The starting design is a 76-residue helical minibinder set against an XRE family transcriptional regulator from Streptomyces.

Target sequence: MAAPAFTPDGGSEAPTSPLGALSQLVQDHLDTGISLRRLGERATDPETGESISWQYFQKLVKNPPASPPDPAQMRALAAALGKPYRRIQEAAAKQWLQFEASELAGYDEDVRIIVAHLAGKTASDKRRWRRMIEAEEQAIREVDE

Starting binder: SKKKSLKVIKAIAMFTLDFLDLIEEGEYTDEDEKELAKKAARKIAKILGGDVDGSDKEQSIFKILQQIIKFLKAAN

Folding the sequences together gives this model.
């Protein structure tokens, strides 16, 4: 039986996909017929001018680096793949932020999303988030809801 | 249970913000980052029903927070 739209590792054992989530976004784009060269041509961070090469895309699908992309590289990936930056951050968190312990079972996806989301915020946005979290905790403590 | 899960998520968000502040300052040591993670792990372990410093629950959460640190260092 062919795998579902993802390529699971045969389906009887738990669980690692042969491609991590960001690598899979790249492979899905290549599967539409775009070349590595065209992805590399598009892969420039509009904020800094930093680019990533077509070889980086090849590494992501063939032998991913041990470290996730940095923010300029994530913006360049977003440009190349035509995805919002937030989608690239979430995929990177899913690929490189792996939890081995089960103490946060049931929270792990929410944790990945929150961590990726905050990592991309400006200093003023981070201060606003801090204030909002603190205010919500105070309100919850005062109201039994 | 709904209050407990919200407290855990908020504790992880505050830990993430605190660590991103350390990155922005640029003058932190390995000991500073470990101490931040240990403090957050104790807080989260207490929310989840652990009462003893150094518990298996606290140590498991500490490892998760170290993996968050590793991701944040690479992504920033």
């Amino acid at each position: 039986m062919a795998a579902p739209a993802f390529t699971p590792d045969g389906g009887s054992e738990a669980p690692t996909s042969p491609l991590g989530a960001l690598s899979q976004l790249v492979q899905d784009h290549l599967d539409t017929g775009i070349s590595l060269r065209r992805l590399g041509e598009r892969a420039t961070d509009p904020e800094t001018g930093e680019s990533i090469s077509w070889q980086y895309f090849q590494k992501l699908v063939k032998n991913p680096p041990a470290s996730p992309p940095d923010p300029a590289q994530m913006r360049a990936l977003a440009a190349a793949l035509g995805k919002p930056y937030r989608r690239i951050q979430e995929a990177a968190a899913k690929q490189w932020l792996q939890f081995e312990a089960s103490e946060l079972a049931g929270y792990d996806e929410d944790v990945r999303i929150i961590v990726a989301h905050l990592a991309g915020k400006t200093a003023s946005d981070k201060r606003r988030w801090r204030r909002m979290i603190e205010a919500e905790e105070q309100a919850i403590r005062e109201v039994d809801e | 249970s709904k209050k407990k899960s919200l407290k855990v998520i908020k504790a992880i968000a505050m830990f993430t913000l605190d660590f991103l502040d350390l990155i922005e300052e640029g003058e932190y040591t390995d000991e500073d980052e470990k101490e931040l993670a240990k403090k957050a792990a104790r807080k989260i372990a207490k929310i989840l029903g652990g009462d003893v410093d150094g518990s298996d629950k606290e140590q498991s959460i500490f490892k998760i927070l170290q993996q968050i640190i590793k991701f944040l260092k690479a992504a920033n």

The binder's first helix lies along the target from Tyr107 to Asp144, meeting hydrophobic residues such as Leu118 and Ile133 and forming salt bridges with Arg130 and Asp144. Its third helix covers a mostly nonpolar target surface around Ala93, Leu97, Phe99 and Val115. All structures and binding effects described here are computed predictions, not measurements.

Each step makes one or more replacements in the reference, the best binder so far, and is compared with it. Replacements carry forward only when they produce a new reference.

## Step 1: Lys3 to Val

Lys3, at the start of the first helix, forms a salt bridge with target Asp144. With valine the prediction is essentially unchanged. Val3 finds no lasting partner, which suggests that the bridge contributes little.

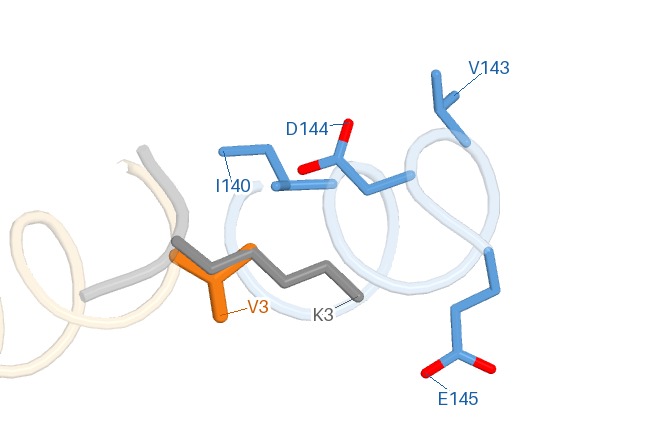
Lys3 to Val, with the old side chain in gray, the new one in orange, and target Ile140, Val143, Asp144 and Glu145 in blue. Only one of the repeated predictions is pictured each time, with dashes for its possible hydrogen bonds; the text goes by what most predictions agree on, which may be fewer bonds.

## Step 2: Ala75 to Val

Ala75, at the end of the third helix, only grazes target Pro71 and Met74. The modelled interface improves, and this design becomes the reference. Val75 rests against target Pro68 and Met74, probably filling nonpolar space that a methyl group cannot reach.

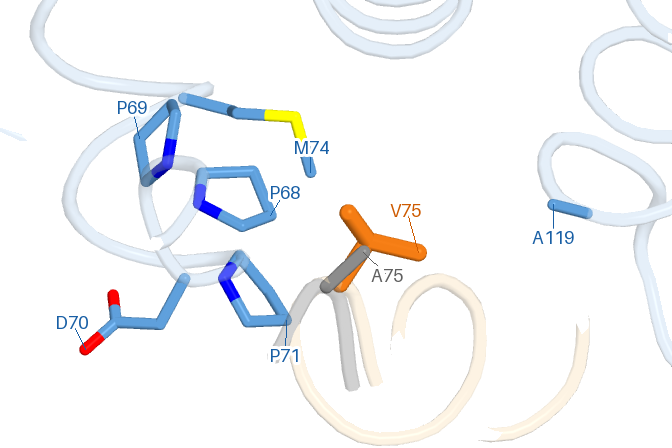
Ala75 to Val beside target Pro68, Pro71 and Met74.

## Step 3: Ile9 to Leu

In the reference, Ile9 of the first helix lies against target Asp110. Leucine comes out level in the prediction. It also reaches target Tyr107 and Ile114, but the wider contact brings no clear gain here.

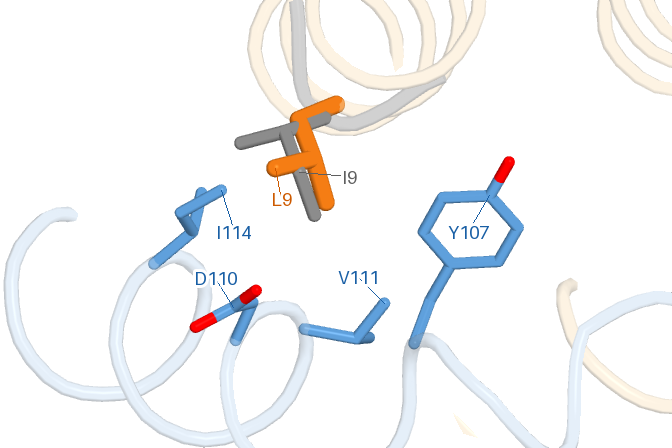
Ile9 to Leu among target Tyr107, Asp110, Val111 and Ile114.

## Step 4: Ile9 to Ala, Asp18 to Glu, Phe71 to Tyr

Ile9 touches target Asp110, and Asp18 pairs with target Arg130. Phe71, in the third helix, sits among target Pro68, Ala92, Ala93, Leu97 and Val115. The calculation is indifferent to the combination. Ala9 only brushes target Ile114, Glu18 loses the salt bridge, and Tyr71 trades target Ala92 for Trp96. Gains and losses may cancel.

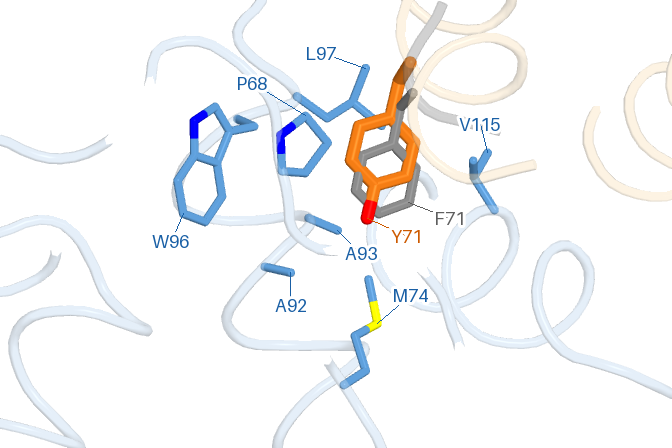
Phe71 to Tyr with target Pro68, Ala93, Trp96, Leu97 and Val115.

## Step 5: Ile64 to Gly

Ile64, in the third helix, contacts target Phe99 and Leu104. Removing its side chain leaves predicted binding about the same. Gly64 hardly reaches the target, but binder Ser60 gains hydrogen bonds to target Ser102 and Glu103, and binder Ile12 meets target Leu104, which may compensate.

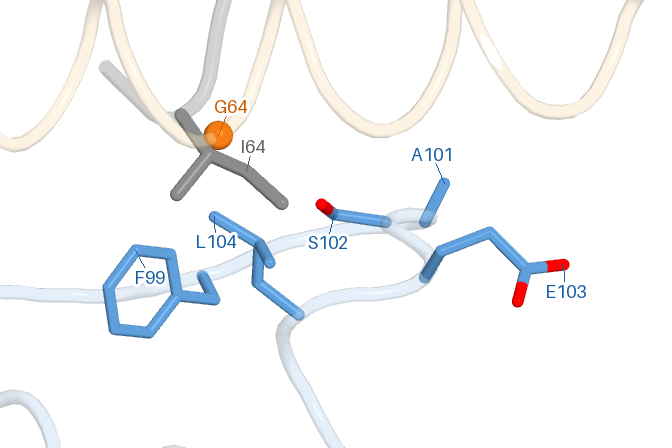
Ile64 to Gly facing target Phe99, Ser102 and Leu104.

## Step 6: Leu72 to Val

Leu72 of the third helix leans on target Val115. The replacement makes no appreciable difference to the prediction. The shorter valine nearly loses this contact, so it seems dispensable.

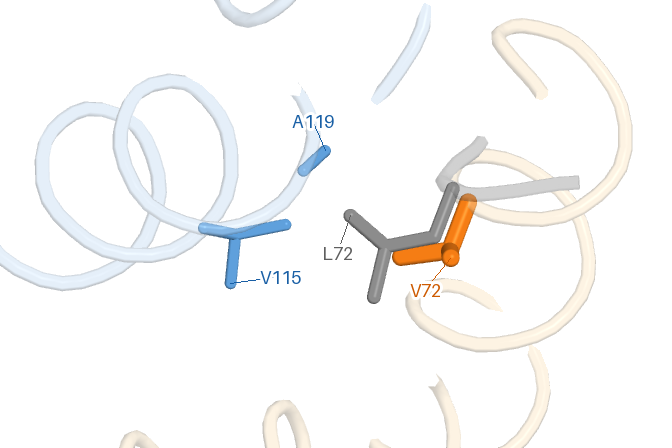
Leu72 to Val near target Val115 and Ala119.

## Step 7: Lys10 to Leu

Lys10, in the first helix, lies along target Ile133 and forms a salt bridge with target Glu136. Leucine is predicted to improve binding and enters the reference. It contacts target Ile133, Glu136 and Glu137, while binder Leu6 gains target Glu136 and Ile140, and binder Lys7 also reaches Ile140. Closer nonpolar packing between the helices apparently outweighs the lost charge pair.

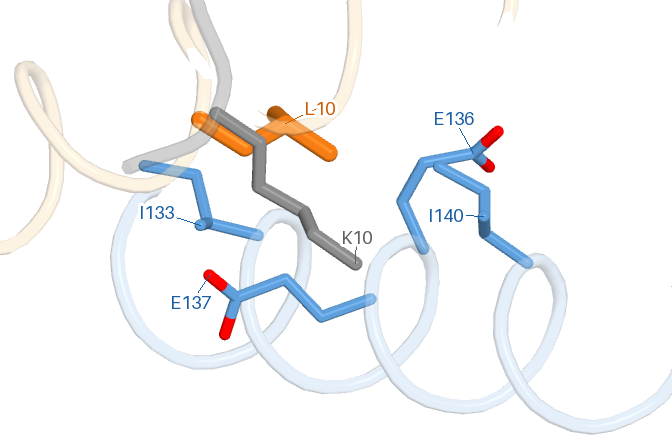
Lys10 to Leu against target Ile133, Glu136, Glu137 and Ile140.

## Step 8: Lys3 to Phe

Lys3 still pairs with target Asp144. Phenylalanine is neither favored nor disfavored by the calculation. Its ring lies on target Ile140, Val143 and Asp144, and binder Ser1 hydrogen-bonds to that aspartate. With valine also neutral, the position looks permissive.

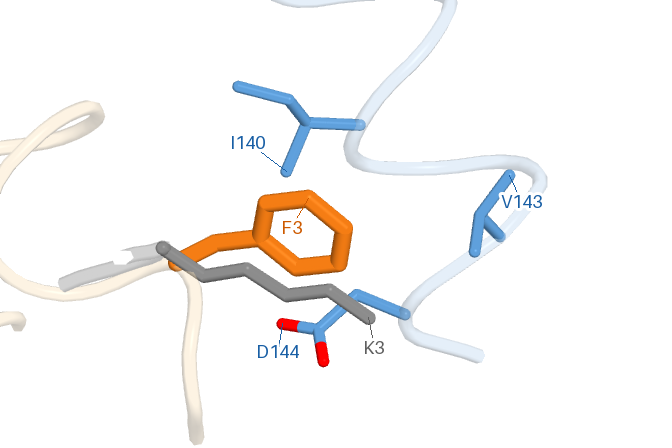
Lys3 to Phe beside target Ile140, Val143 and Asp144.

## Step 9: Ile9 to Phe, Leu48 to Phe, Phe71 to Leu

Ile9 touches target Asp110, Leu48 in the second helix skims target Glu103, Leu104 and Tyr107, and Phe71 occupies the pocket by target Ala92 and Ala93. The variant is a far poorer predicted binder. Phe9 shifts to target Ile114, Phe48 presses on the residues that leucine skimmed, and Leu71 loses target Ala92. The salt bridge from binder Lys57 to target Glu103 also goes. Added bulk may unseat the helices while leucine underfills the pocket, but these effects cannot be separated.

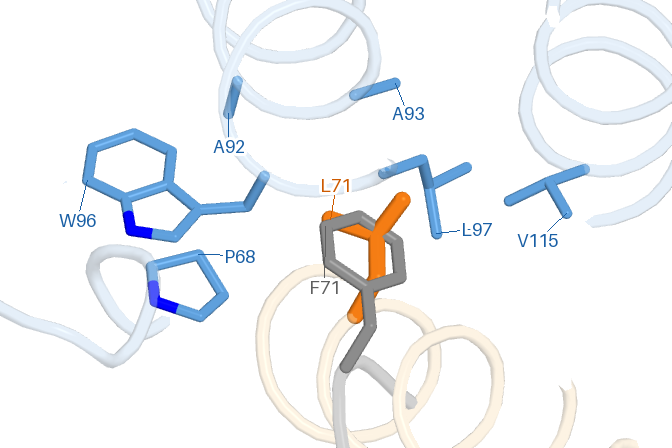
Phe71 to Leu among target Pro68, Ala92, Ala93, Leu97 and Val115.

## Step 10: Ala13 to Glu, Leu17 to Trp

Midway along the first helix, Ala13 touches target Ile133, and Leu17 nestles among target Leu118, Lys126, Trp129 and Arg130. The modelled interface deteriorates sharply. Glu13 puts a charge against target Ile114 and Ile133, close to the like-charged Glu136. Trp17 extends to target Lys121 and Ile133, while binder Leu6, Ile9 and Val75 lose contacts. Repulsion, crowding or both could be responsible.

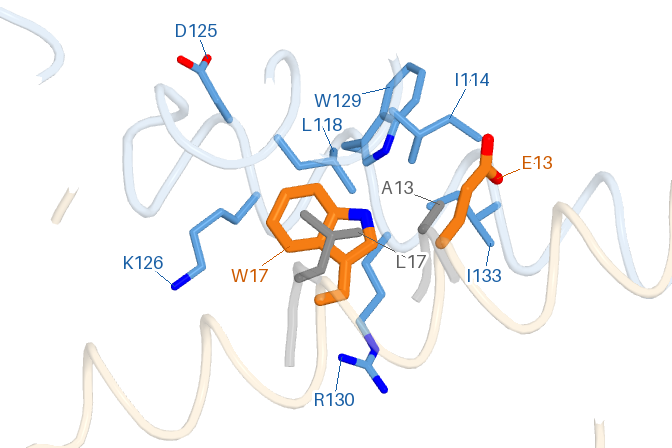
Leu17 to Trp and Ala13 to Glu with target Ile114, Leu118, Trp129, Arg130 and Ile133.

## Step 11: Ile9 to Leu, Phe71 to Tyr

Ile9 again starts on target Asp110, and Phe71 in the pocket around target Ala93. The pair comes out ahead in the prediction, and both join the reference. Leu9 adds target Tyr107 and Ile114. Tyr71 keeps the ring's contacts, adds target Trp96 and hydrogen-bonds to the backbone of target Ala93, a plausible way to satisfy a hydroxyl in a nonpolar pocket. Each replacement has appeared in a neutral step, so the gain may depend on their pairing or on the rest of the sequence.

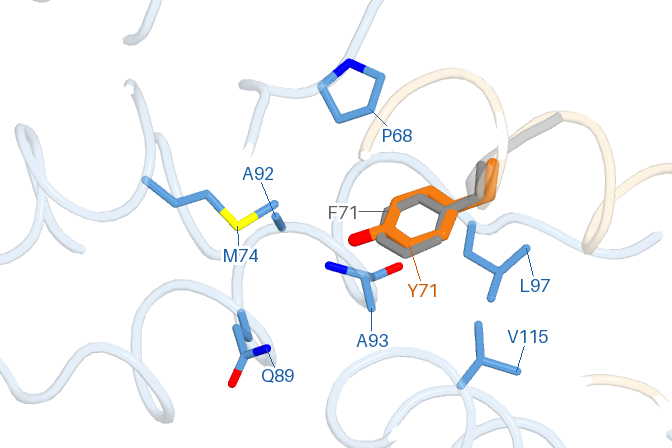
Phe71 to Tyr with target Pro68, Gln89, Ala92, Ala93 and Leu97.

## Step 12: Ser5 to Arg

Ser5, early in the first helix, touches target Tyr107. Predicted binding holds steady. Arg5 keeps that contact and adds a salt bridge to target Asp110 and a hydrogen bond to the backbone of target Gly106. The cost of ordering and desolvating a long side chain may offset them.

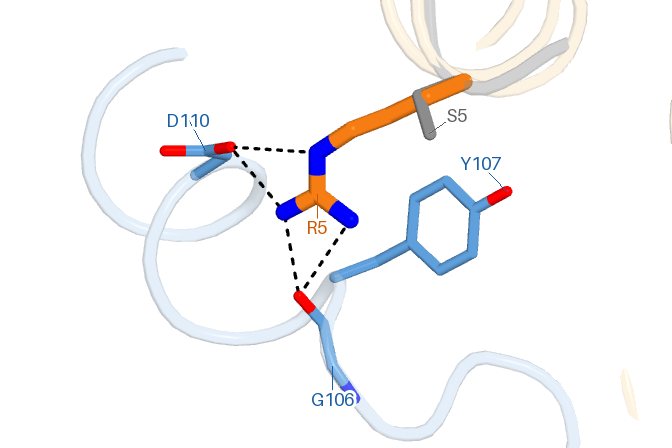
Ser5 to Arg near target Gly106, Tyr107 and Asp110.

## Step 13: Leu6 to Glu

Leu6 of the first helix rests on target Glu136 and Ile140. The calculation rates glutamate about equally. Glu6 gives up that packing and sits near the negative charge of target Glu136, so the contacts do not explain the tolerance.

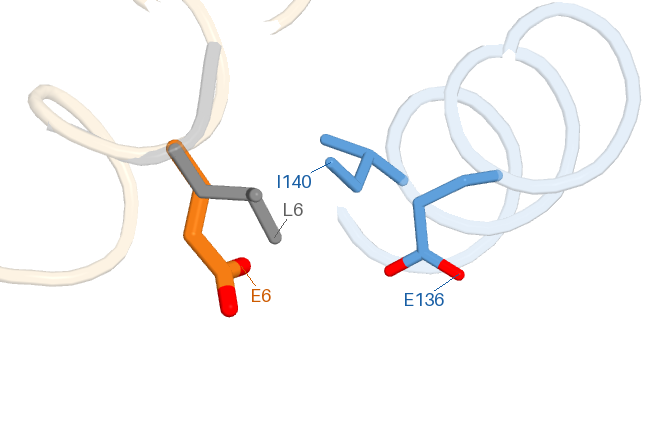
Leu6 to Glu opposite target Glu136 and Ile140.

## Step 14: Thr16 to Trp, Glu24 to Tyr, Val75 to Ile

In the first helix, Thr16 contacts target Leu118 and Glu24 pairs with target Lys126. Val75 sits on target Pro68 and Met74. The set is strongly disfavored by the calculation. Trp16 spreads over target Val115, Leu118 and Ala119, and binder Leu20 loses its hold on the latter two. Tyr24 touches target Lys126 without a salt bridge, while Ile75 keeps valine's partners. Crowding by tryptophan and the lost charge pair are plausible causes, though neither is tested alone.

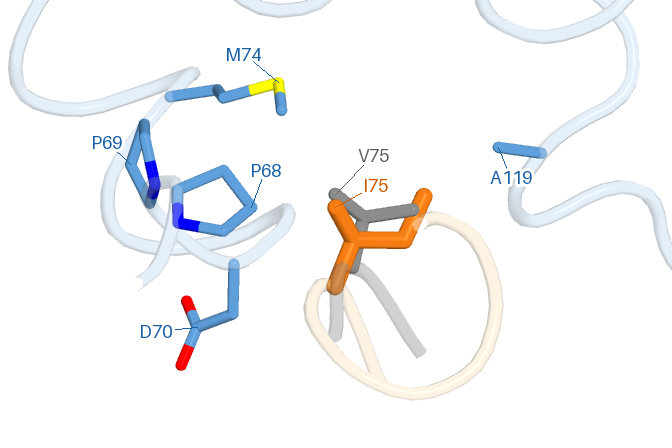
Val75 to Ile beside target Pro68, Met74 and Ala119.

## Step 15: Leu9 to Ile, Ala74 to Tyr

Leu9 contacts target Tyr107, Asp110 and Ile114, and Ala74 in the third helix touches target Pro68. The prediction scarcely moves. Ile9 keeps the same partners and Tyr74 adds target Ser67, suggesting that either aliphatic isomer can serve at position 9.

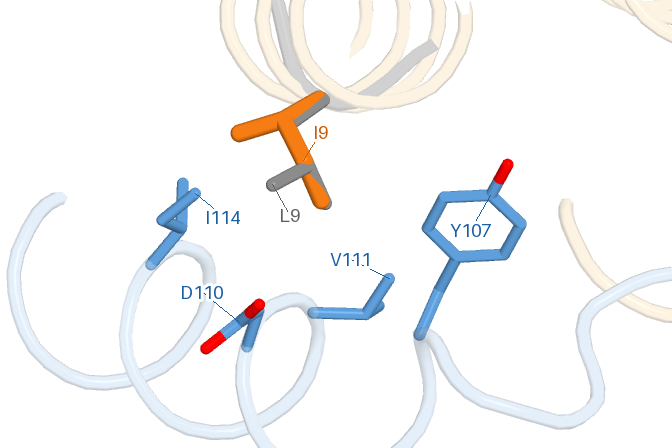
Leu9 to Ile among target Tyr107, Asp110, Val111 and Ile114.

## Step 16: Ala13 to Gly, Leu17 to Ile, Tyr71 to Trp

Ala13 lightly touches target Ile114, Leu118 and Ile133, Leu17 meets target Leu118, Lys126 and Arg130, and Tyr71 hydrogen-bonds to target Ala93. Together the replacements are predicted to impair binding. Trp71 reaches target Ala116 but loses Ala92 and the hydrogen bond, and Ile17 exchanges target Lys126 for Trp129. Gly13 has the same neighbors as alanine, though glycine tends to destabilize helices. Any of these could contribute.

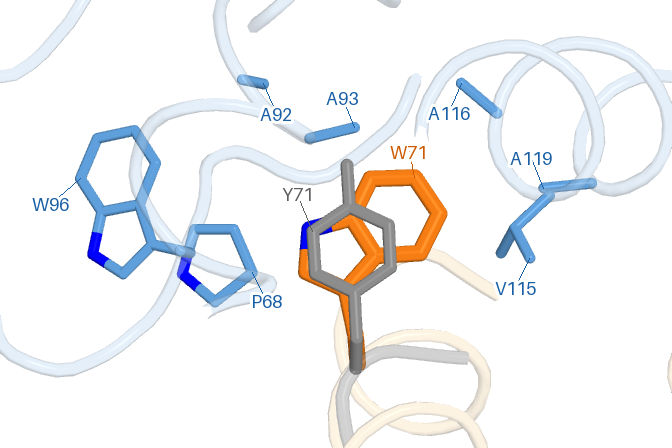
Tyr71 to Trp with target Ala92, Ala93, Trp96, Val115 and Ala116.

## Step 17: Ile61 to Thr

Ile61, in the third helix, lies against target Glu103. The threonine variant is an equivalent predicted binder. Thr61 has no persistent target contact, which implies that the original one matters little.

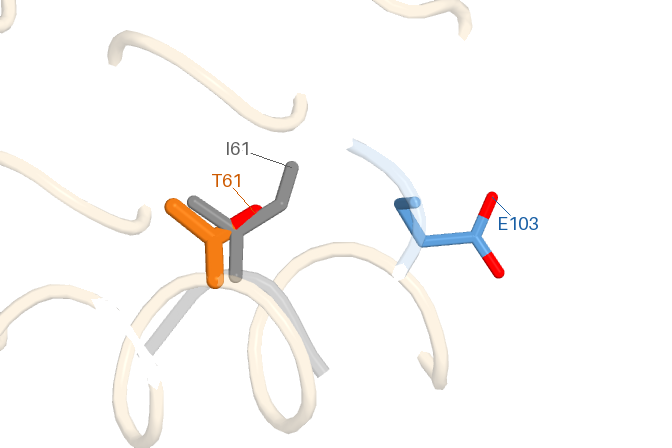
Ile61 to Thr near target Glu103.

## Step 18: Glu25 to Lys

Glu25, late in the first helix, has no regular partner on the target. Reversing its charge leaves the modelled interface much as it was. Lys25 has no partner either, the likely reason for the lack of effect.

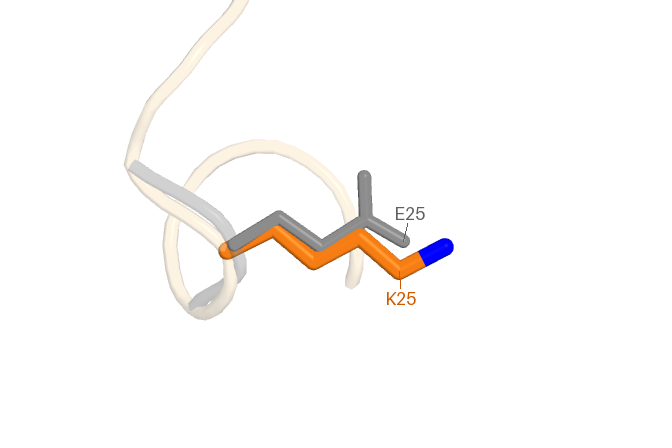
Glu25 to Lys, with no target residue near enough to draw.

## Step 19: Lys57 to Met, Gln67 to Glu, Asn76 to Ser

In the third helix, Lys57 forms a salt bridge with target Glu103, and Gln67 brushes target Leu97, Gln98 and Phe99. The terminal Asn76 grazes target Pro71 and Ala119. This combination is favored by the calculation and becomes the reference. Met57 stays against target Glu103 without the charge pair, Glu67 settles on target Phe99 as binder Ile68 leaves it, and Ser76 remains marginal. These small shifts do not clearly explain the gain, and no single replacement can be credited.

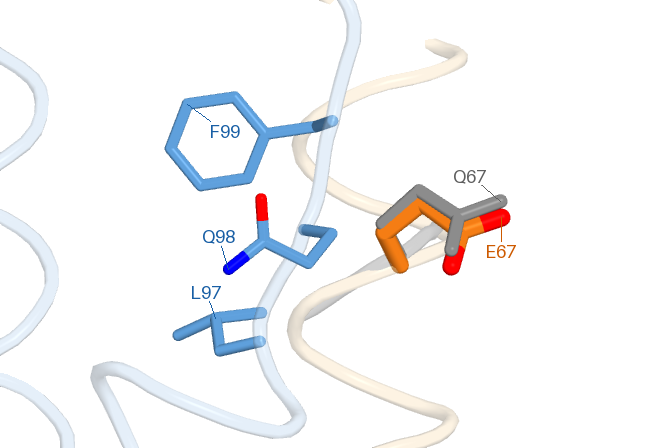
Gln67 to Glu beside target Leu97, Gln98 and Phe99.

## The resulting design

The best design is the reference from step 19, a far better predicted binder than the start, with a confidently modelled interface. It carries Ile9 to Leu, Lys10 to Leu, Lys57 to Met, Gln67 to Glu, Phe71 to Tyr, Ala75 to Val and Asn76 to Ser.

Final binder: SKKKSLKVLLAIAMFTLDFLDLIEEGEYTDEDEKELAKKAARKIAKILGGDVDGSDMEQSIFKILQEIIKYLKAVS

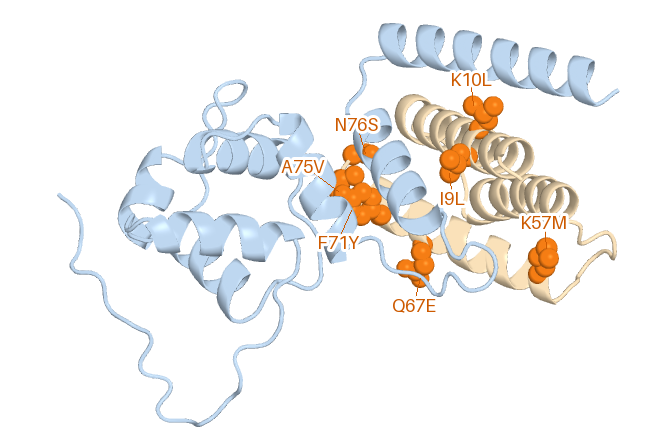
The final complex, with the target in pale blue, the binder in pale orange and the side chains that differ from the start as orange spheres.

## What the target wants

The predictions favor two helices with closely fitting, largely nonpolar faces. On the binder's first helix, that means leucine at position 10 against target Ile133, and leucine or isoleucine at 9 by target Ile114. The best design also keeps the small Ala13, along with Thr16, Leu17 and Leu20 around target Leu118, and acidic residues at 18, 21 and 24 facing target Arg130 and Lys126.

On the third helix, the favored designs have tyrosine at 71, with its ring in the pocket and a hydrogen bond to the backbone of target Ala93, and valine at 75 against target Pro68 and Met74. Binder Met57, Glu67 and Ser76 are supported only as a group.

The calculation disfavors combinations that put tryptophan at 16 or 17, glutamate or glycine at 13, phenylalanine at 9 and 48, tyrosine at 24, or leucine or tryptophan at 71, although none of these is tested alone. The single replacements tried at 3, 5, 6, 25, 61, 64 and 72 change little. Overall, predicted binding gains more from modest, well-fitted packing than from extra peripheral salt bridges or large rings in the middle of the first helix.